Q: The target is a bacterial DUF6922 domain-containing protein.

Target sequence: MKKMNTSNQTTKLPNNLKKYFWDCDFESLNIKEYPVFIIERILNFGNLDSVRWLSFNTDETTIIRIINKSRNLTKKTKNYWETMLG

Starting minibinder: NKLAEAKKYIEQMIEIARFFRPEKDVEKLAKVLYAMVEGDAEKAEELYKDDERIGRIVKALKENPEDMLDFLEELKKNQ

Predicted starting complex, target first:
Amino acid sequence: MKKMNTSNQTTKLPNNLKKYFWDCDFESLNIKEYPVFIIERILNFGNLDSVRWLSFNTDETTIIRIINKSRNLTKKTKNYWETMLG
Amino acid sequence: NKLAEAKKYIEQMIEIARFFRPEKDVEKLAKVLYAMVEGDAEKAEELYKDDERIGRIVKALKENPEDMLDFLEELKKNQ
């Protein structure tokens, strides 16, 4: 039985984000299948352009949930984003 | 000087807010932050008194500015 193909449109990461994903297959990443991993990495290590990309490609509610629940954000990262978005 | 440094950080914070908020909300935040930098605490408080989000940002900047500023520097350097 074949799967429905309605979600074939995945948001691939632009190449300028590759530097944040040194430890995995960058070309296989997309925000819909790996949102927590990608969001955590950008919140910890990203720059203004990567944060802008994130804001256009995921909703703030998802970002806030990750900020509050993640064990992979540094204290500084968590404090900043909770203040700005939380 | 310290005023110039504070303005750089405020402009970055405003830019980040613009990614996530409507321009009207961003303009309000900007007015509050610039009033604080200029030393007009009464004007700043009048503007943010009914805004819990901006109040949280102001509180963080007053109570623990070093953590906020260190992160902004790292965000800038990661370019």
């Amino acid at each position: 039985m074949k799967k429905m193909n309605t979600s074939n449109q995945t948001t691939k990461l632009p190449n300028n984000l590759k530097k944040y994903f040194w430890d995995c297959d960058f070309e296989s990443l997309n925000i819909k299948e790996y949102p927590v991993f990608i969001i955590e990495r950008i919140l910890n290590f990203g720059n203004l352009d990567s944060v802008r990309w994130l804001s256009f490609n995921t909703d703030e509610t998802t970002i806030i949930r990750i900020i509050n629940k993640s064990r992979n954000l540094t204290k500084k990262t968590k404090n900043y984003w909770e203040t700005m978005l939380g | 000087n310290k005023l110039a440094e504070a303005k750089k950080y405020i402009e970055q914070m405003i830019e980040i807010a613009r990614f996530f908020r409507p321009e009207k909300d961003v303009e309000k935040l900007a007015k509050v932050l610039y009033a604080m930098v200029e030393g007009d605490a009464e004007k700043a408080e009048e503007l943010y008194k009914d805004d819990e989000r901006i109040g949280r940002i102001v509180k963080a900047l007053k109570e623990n500015p070093e953590d906020m500023l260190d992160f902004l520097e790292e965000l800038k350097k990661n370019q």

A: Every structure and binding outcome here is a prediction from modeling, not a measurement.

Q: What happens with I to K at position 16, R to K at position 53 and E to L at position 74 of the binder?

A: The variant ranks far worse than the start, which remains the reference, and has no reliable pose. In the reference, binder I16 in helix 1 nestles against target L48, Y80 and W81, a greasy patch likely to resist lysine's charge. Binder R53 in helix 4 only grazes target M84, while E74 in helix 5 forms a salt bridge to target K76 that leucine cannot make.

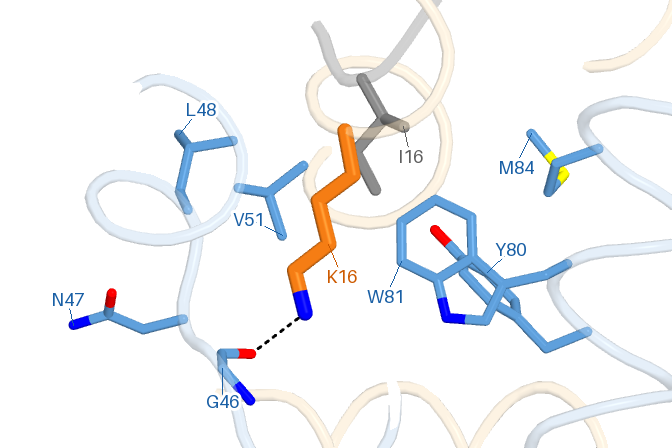
I to K at position 16 near target L48, Y80 and W81, with the old side chain gray, the new one orange and target residues blue. In every panel, a dashed line is a polar contact in that particular model; the text follows the consensus of the predictions, so the two can differ.

Q: What about F to K at position 20 and L to Y at position 72?

A: This ranks far worse, with no dependable placement. Binder F20 in helix 1 lies against target V51, S55, E60, I63 and L85, and lysine probably suits that largely nonpolar site poorly. Binder L72 in helix 5 meets target Y80, so tyrosine's bulk could also matter.

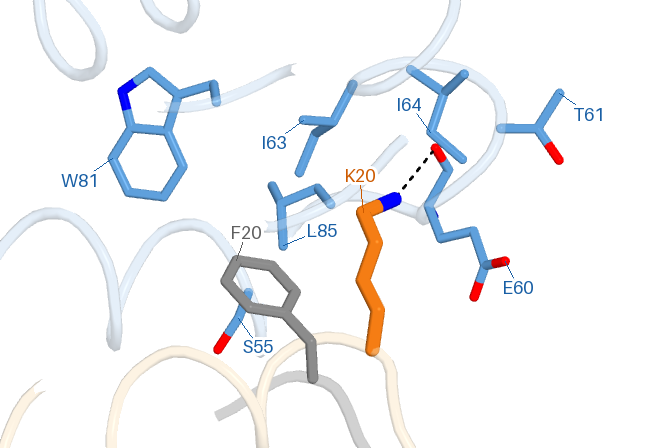
F to K at position 20, near target S55, E60, I63 and L85.

Q: And R to N at position 21, R to T at position 56 and D to Y at position 67?

A: Far worse, and the pose is uncertain. The binder's loop residue R21 pairs with target E60, and its R56 in helix 4 hydrogen-bonds to the backbone of target E82 and T83. Shorter side chains may not reach. Binder D67 in helix 5 only brushes target K76 and N79.

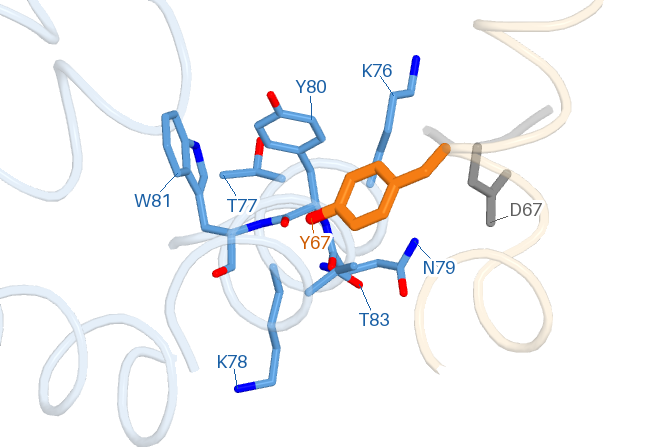
D to Y at position 67, overlaid on the reference pose near target K76, N79 and Y80.

Q: How do F to I at position 19 and Q to E at position 79 fare?

A: They rank about the same, so the reference stays. In helix 1, binder I19 keeps phenylalanine's contacts with target L48, V51 and R52, suggesting a ring is optional. The binder's terminal E79 loses a backbone hydrogen bond to target K19, while its E15 gains contact with target L48.

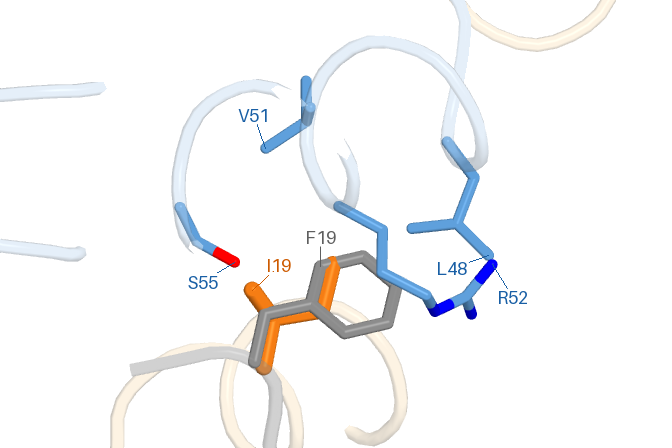
F to I at position 19, beside target L48, V51 and R52.

Q: Suppose it is F to H at position 19, with R to S at position 53?

A: That variant ranks far worse. Binder H19 touches target R52 and S55 but leaves L48 and V51, plausibly because histidine is too polar for them. Binder S53 has no lasting contact, and the salt bridge from binder R21 to target E60 disappears, although new backbone hydrogen bonds form elsewhere.

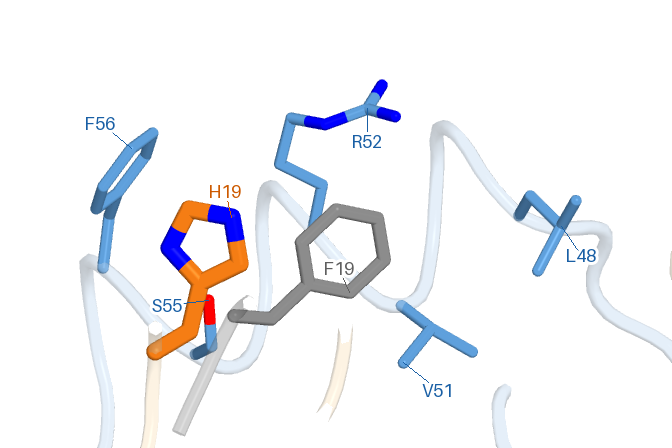
F to H at position 19, beside target L48, V51, R52 and S55.

Q: What of R to E at position 21 and N to G at position 78?

A: The ranking is far worse, without a trustworthy pose. Glutamate at binder position 21 may repel target E60, which arginine attracts. Glycine removes the side chain with which binder N78, in the terminal loop, hydrogen-bonds to the backbone of target F45 and G46.

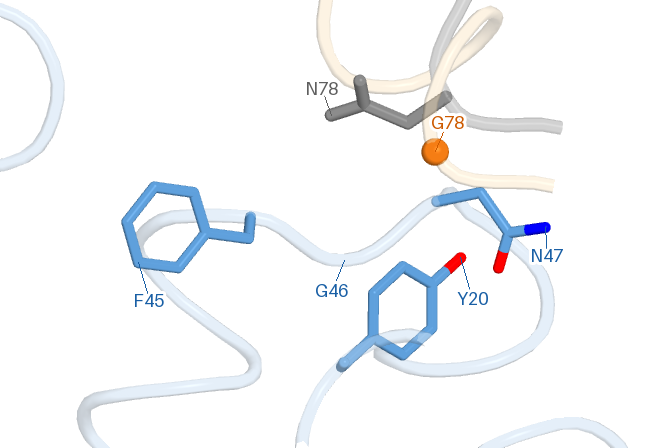
N to G at position 78, near target F45, G46 and N47.

Q: Next, R to F at position 21, A to S at position 41 and E to A at position 46?

A: This ranks better and becomes the reference. Binder F21 trades the salt bridge to target E60 for nonpolar contact with target L85, and binder N78 gains a backbone hydrogen bond to target Y20. Binder positions 41 and 46, in helix 3, stay off the interface. The ring is the likeliest contributor, but no variant isolates it.

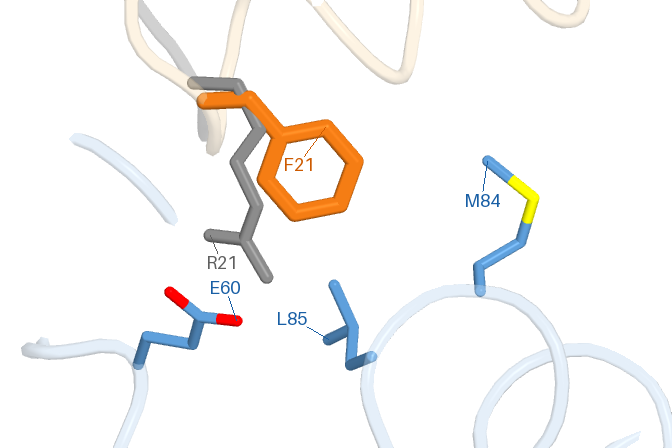
R to F at position 21, near target E60, M84 and L85.

Q: How about F to N at position 20, M to T at position 68 and F to V at position 71?

A: The variant ranks far worse and cannot be placed reliably. Binder F20 covers target V51, W81 and L85. In helix 5, binder M68 meets target Y80 and T83, and binder F71 spans target K76, T77, Y80 and W81. Shrinking them all probably strips away too much nonpolar surface.

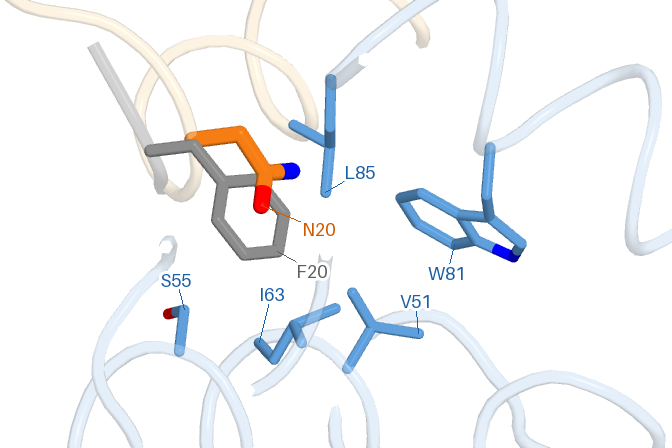
F to N at position 20, overlaid on the reference pose near target V51, W81 and L85.

Q: And F to P at position 71 with N to D at position 78?

A: These rank about level, and the reference stands. Binder P71 retains only target Y80, and binder D78 loses asparagine's contacts. New contacts from binder M13 and I16 to target M84, and from binder D67 to target N79, may compensate. Neither F71 nor N78 appears indispensable to the binder.

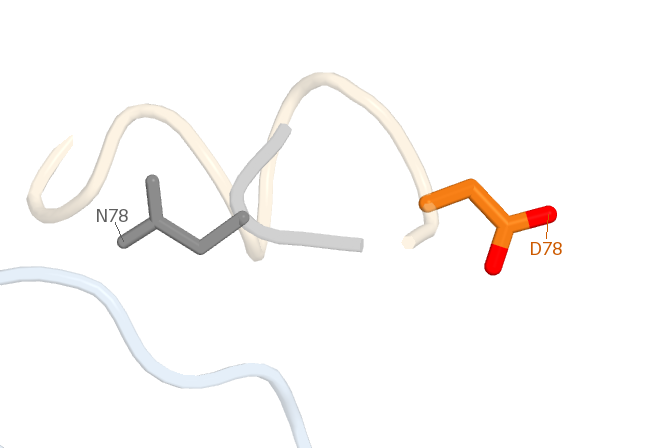
N to D at position 78, with the reference binder overlaid on the new pose and no target residue close enough to draw.

Q: What follows from I to V at position 16 and F to E at position 21?

A: A far worse ranking, with no settled pose. Valine may fill less of the space that binder I16 occupies against target L48, Y80 and W81. Glutamate replaces the ring on target L85 with a charge that target E60 could repel.

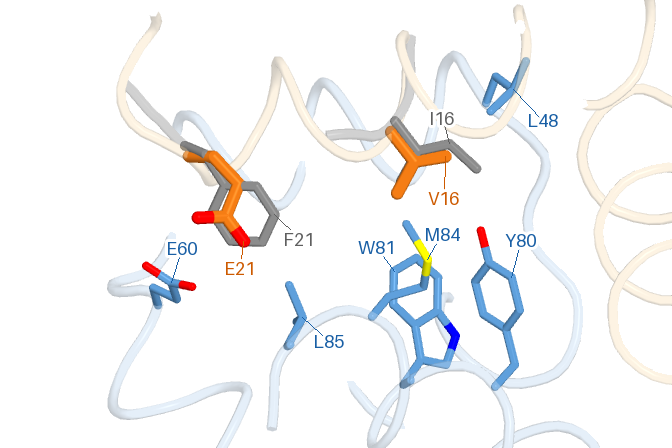
I to V at position 16 and F to E at position 21, near target L48, E60, Y80, W81 and L85.

Q: Consider F to L at position 21, R to I at position 53 and N to K at position 78.

A: Together they rank far worse, leaving the pose in doubt. Leucine is nonpolar but smaller than binder F21, which rests on target L85. In this reference, binder R53 forms a salt bridge to target E60, which isoleucine cannot. Lysine may disturb binder N78's hydrogen bonds around target F45, though the blame cannot be divided.

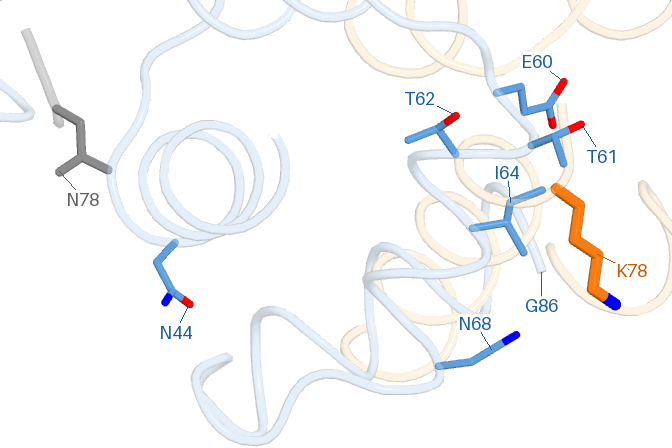
N to K at position 78, overlaid on the reference pose with target N44, E60, T61 and G86 drawn.

Q: What about E to I at position 15, A to Q at position 60 and N to L at position 78?

A: Far worse is the result, with no credible placement. Binder E15 in helix 1 touches target L48, and binder A60 in helix 4 skims target T83, where glutamine might crowd. Leucine lacks the hydrogen-bonding side chain of binder N78, but those bonds have proved dispensable, so the cause is unclear.

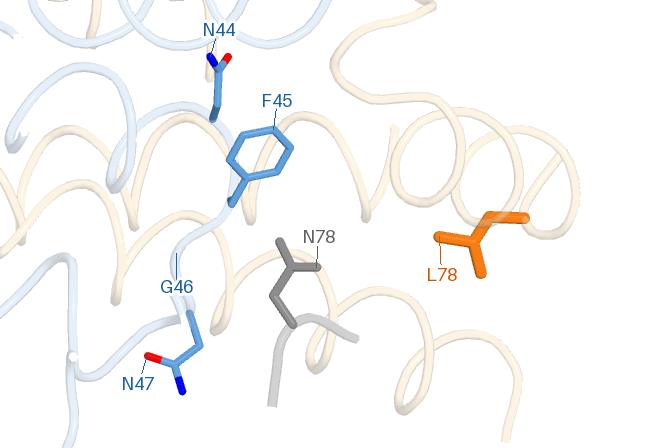
N to L at position 78, overlaid on the reference pose near target F45, G46 and N47.

Q: And Q to M at position 12 with E to D at position 74?

A: The pair ranks better and is carried forward as the reference. Binder M12 in helix 1 lightly touches target L48, where glutamine had no stable contact. The shorter binder D74 keeps the salt bridge to target K76, and binder M68 gains target M84. Extra nonpolar contact may help, though neither edit is tested alone.

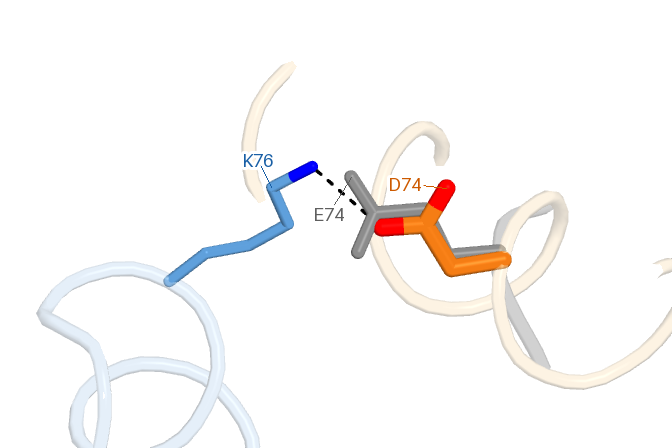
E to D at position 74, beside target K76.

Q: How do E to M at position 15 and F to T at position 19 compare?

A: They rank far worse. Binder M15 makes fuller contact with target L48, but binder T19 leaves L48 and only grazes target V51, R52 and S55. Binder F20 also loses target I63, and binder M68 loses target M84. Threonine is probably too small and polar for this site.

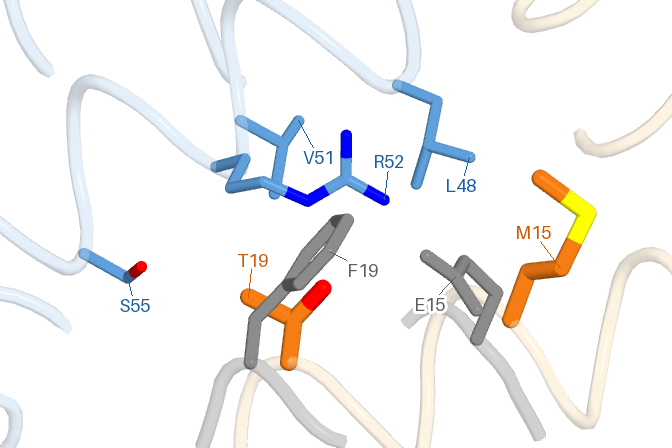
F to T at position 19 and E to M at position 15, near target L48, V51 and R52.

Q: What happens with K to P at position 49, M to F at position 68 and L to I at position 69?

A: The ranking is essentially unchanged, so the reference holds. Binder F68 keeps target Y80 and T83 but loses M84, which binder M13 picks up. Binder positions 49 in helix 3 and 69 in helix 5 make no sustained target contact.

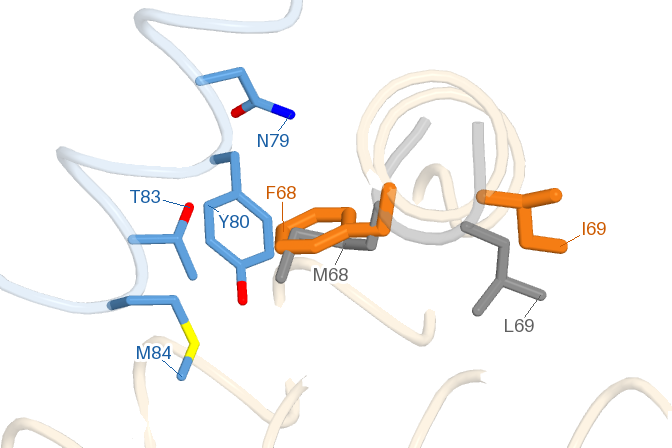
M to F at position 68 and L to I at position 69, with target Y80, T83 and M84.

Q: And A to L at position 35 with K to E at position 76?

A: This ranks about the same and is not kept. Binder positions 35 in helix 2 and 76 in helix 5 have no persistent target contact before or after, which probably explains the tolerance.

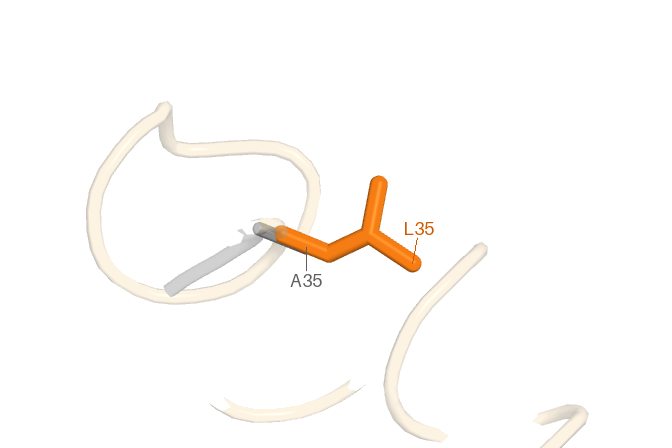
A to L at position 35, with no target residue close enough to draw.

Q: What of I to A at position 10, A to S at position 17 and L to V at position 75?

A: The variant ranks on a par with the reference, which stays. Binder V75 in helix 5 still meets target N47 and L48, so a smaller nonpolar side chain seems adequate. In helix 1, binder position 10 stays off the interface and position 17 still skims target M84. Binder F21 shifts from target L85 to M84.

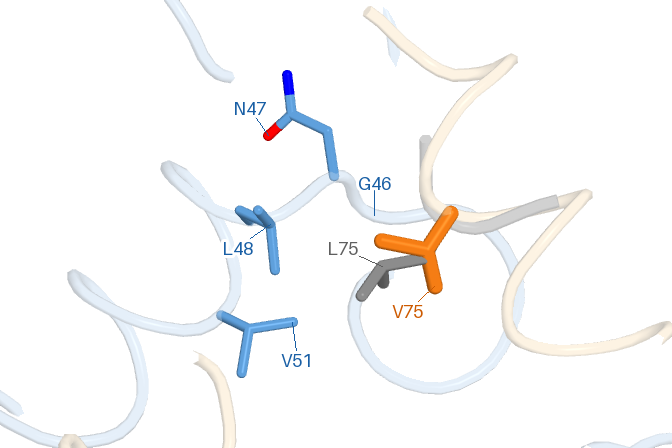
L to V at position 75, near target N47 and L48.

Q: How about K to P at position 2 and M to F at position 68?

A: The ranking hardly moves, and the reference remains. Binder F68 matches methionine's contacts with target Y80, T83 and M84, suggesting either nonpolar side chain fits. Binder position 2, early in helix 1, is off the interface. Binder D70 gains a salt bridge to target K76, while binder I16 loses target Y80.

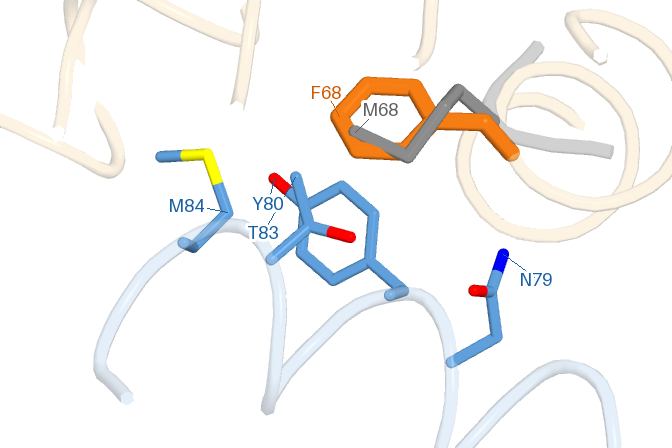
M to F at position 68, beside target Y80, T83 and M84.

Q: And F to K at position 20, F to K at position 71 and N to W at position 78?

A: This ranks far worse, with no convincing pose. Lysines replace binder rings that lie against target V51, I63, Y80, W81 and L85, and burying charge there is probably costly. Tryptophan may also crowd the site of binder N78 beside target F45 and N47.

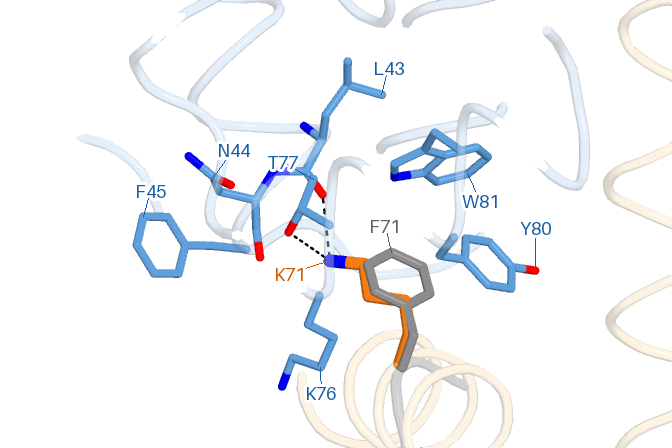
F to K at position 71, near target K76, T77, Y80 and W81.

Q: Which design comes out best overall?

A: The reference carrying Q to M at position 12, R to F at position 21, A to S at position 41, E to A at position 46 and E to D at position 74. It ranks far better than the start, with a confidently predicted interface.

Final sequence: NKLAEAKKYIEMMIEIARFFFPEKDVEKLAKVLYAMVEGDSEKAEALYKDDERIGRIVKALKENPEDMLDFLEDLKKNQ

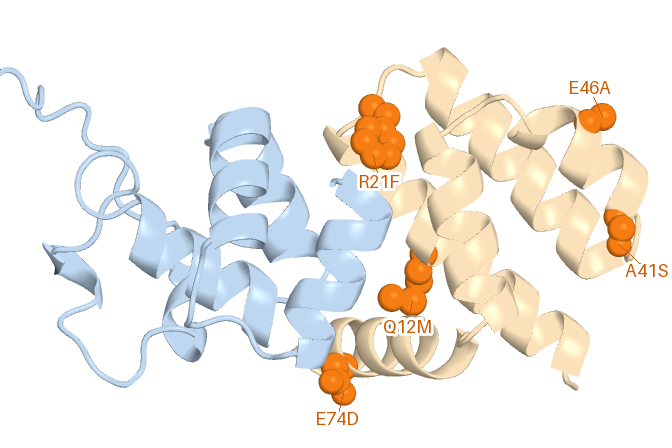
The whole final complex, with the target pale blue, the binder pale orange and side chains that differ from the start as orange spheres.

Q: What does this target want from a binder?

A: The predictions favor nonpolar cover over target L48, V51, Y80, W81, M84 and L85. On the binder, that means I16, F or I at position 19, F20 and F21, supported by M or F at 68, L72, and L or V at 75. At the rim, the best design has R56 hydrogen-bonding to the target backbone and an acidic residue at 74 facing target K76. Binder F71 and N78 contact the target broadly, yet one variant replaces both at no clear cost.

The predictions disfavor charged or polar replacements at binder positions 16, 19 and 20, glutamate at 21, and loss of R53, although each of these is seen only alongside other edits.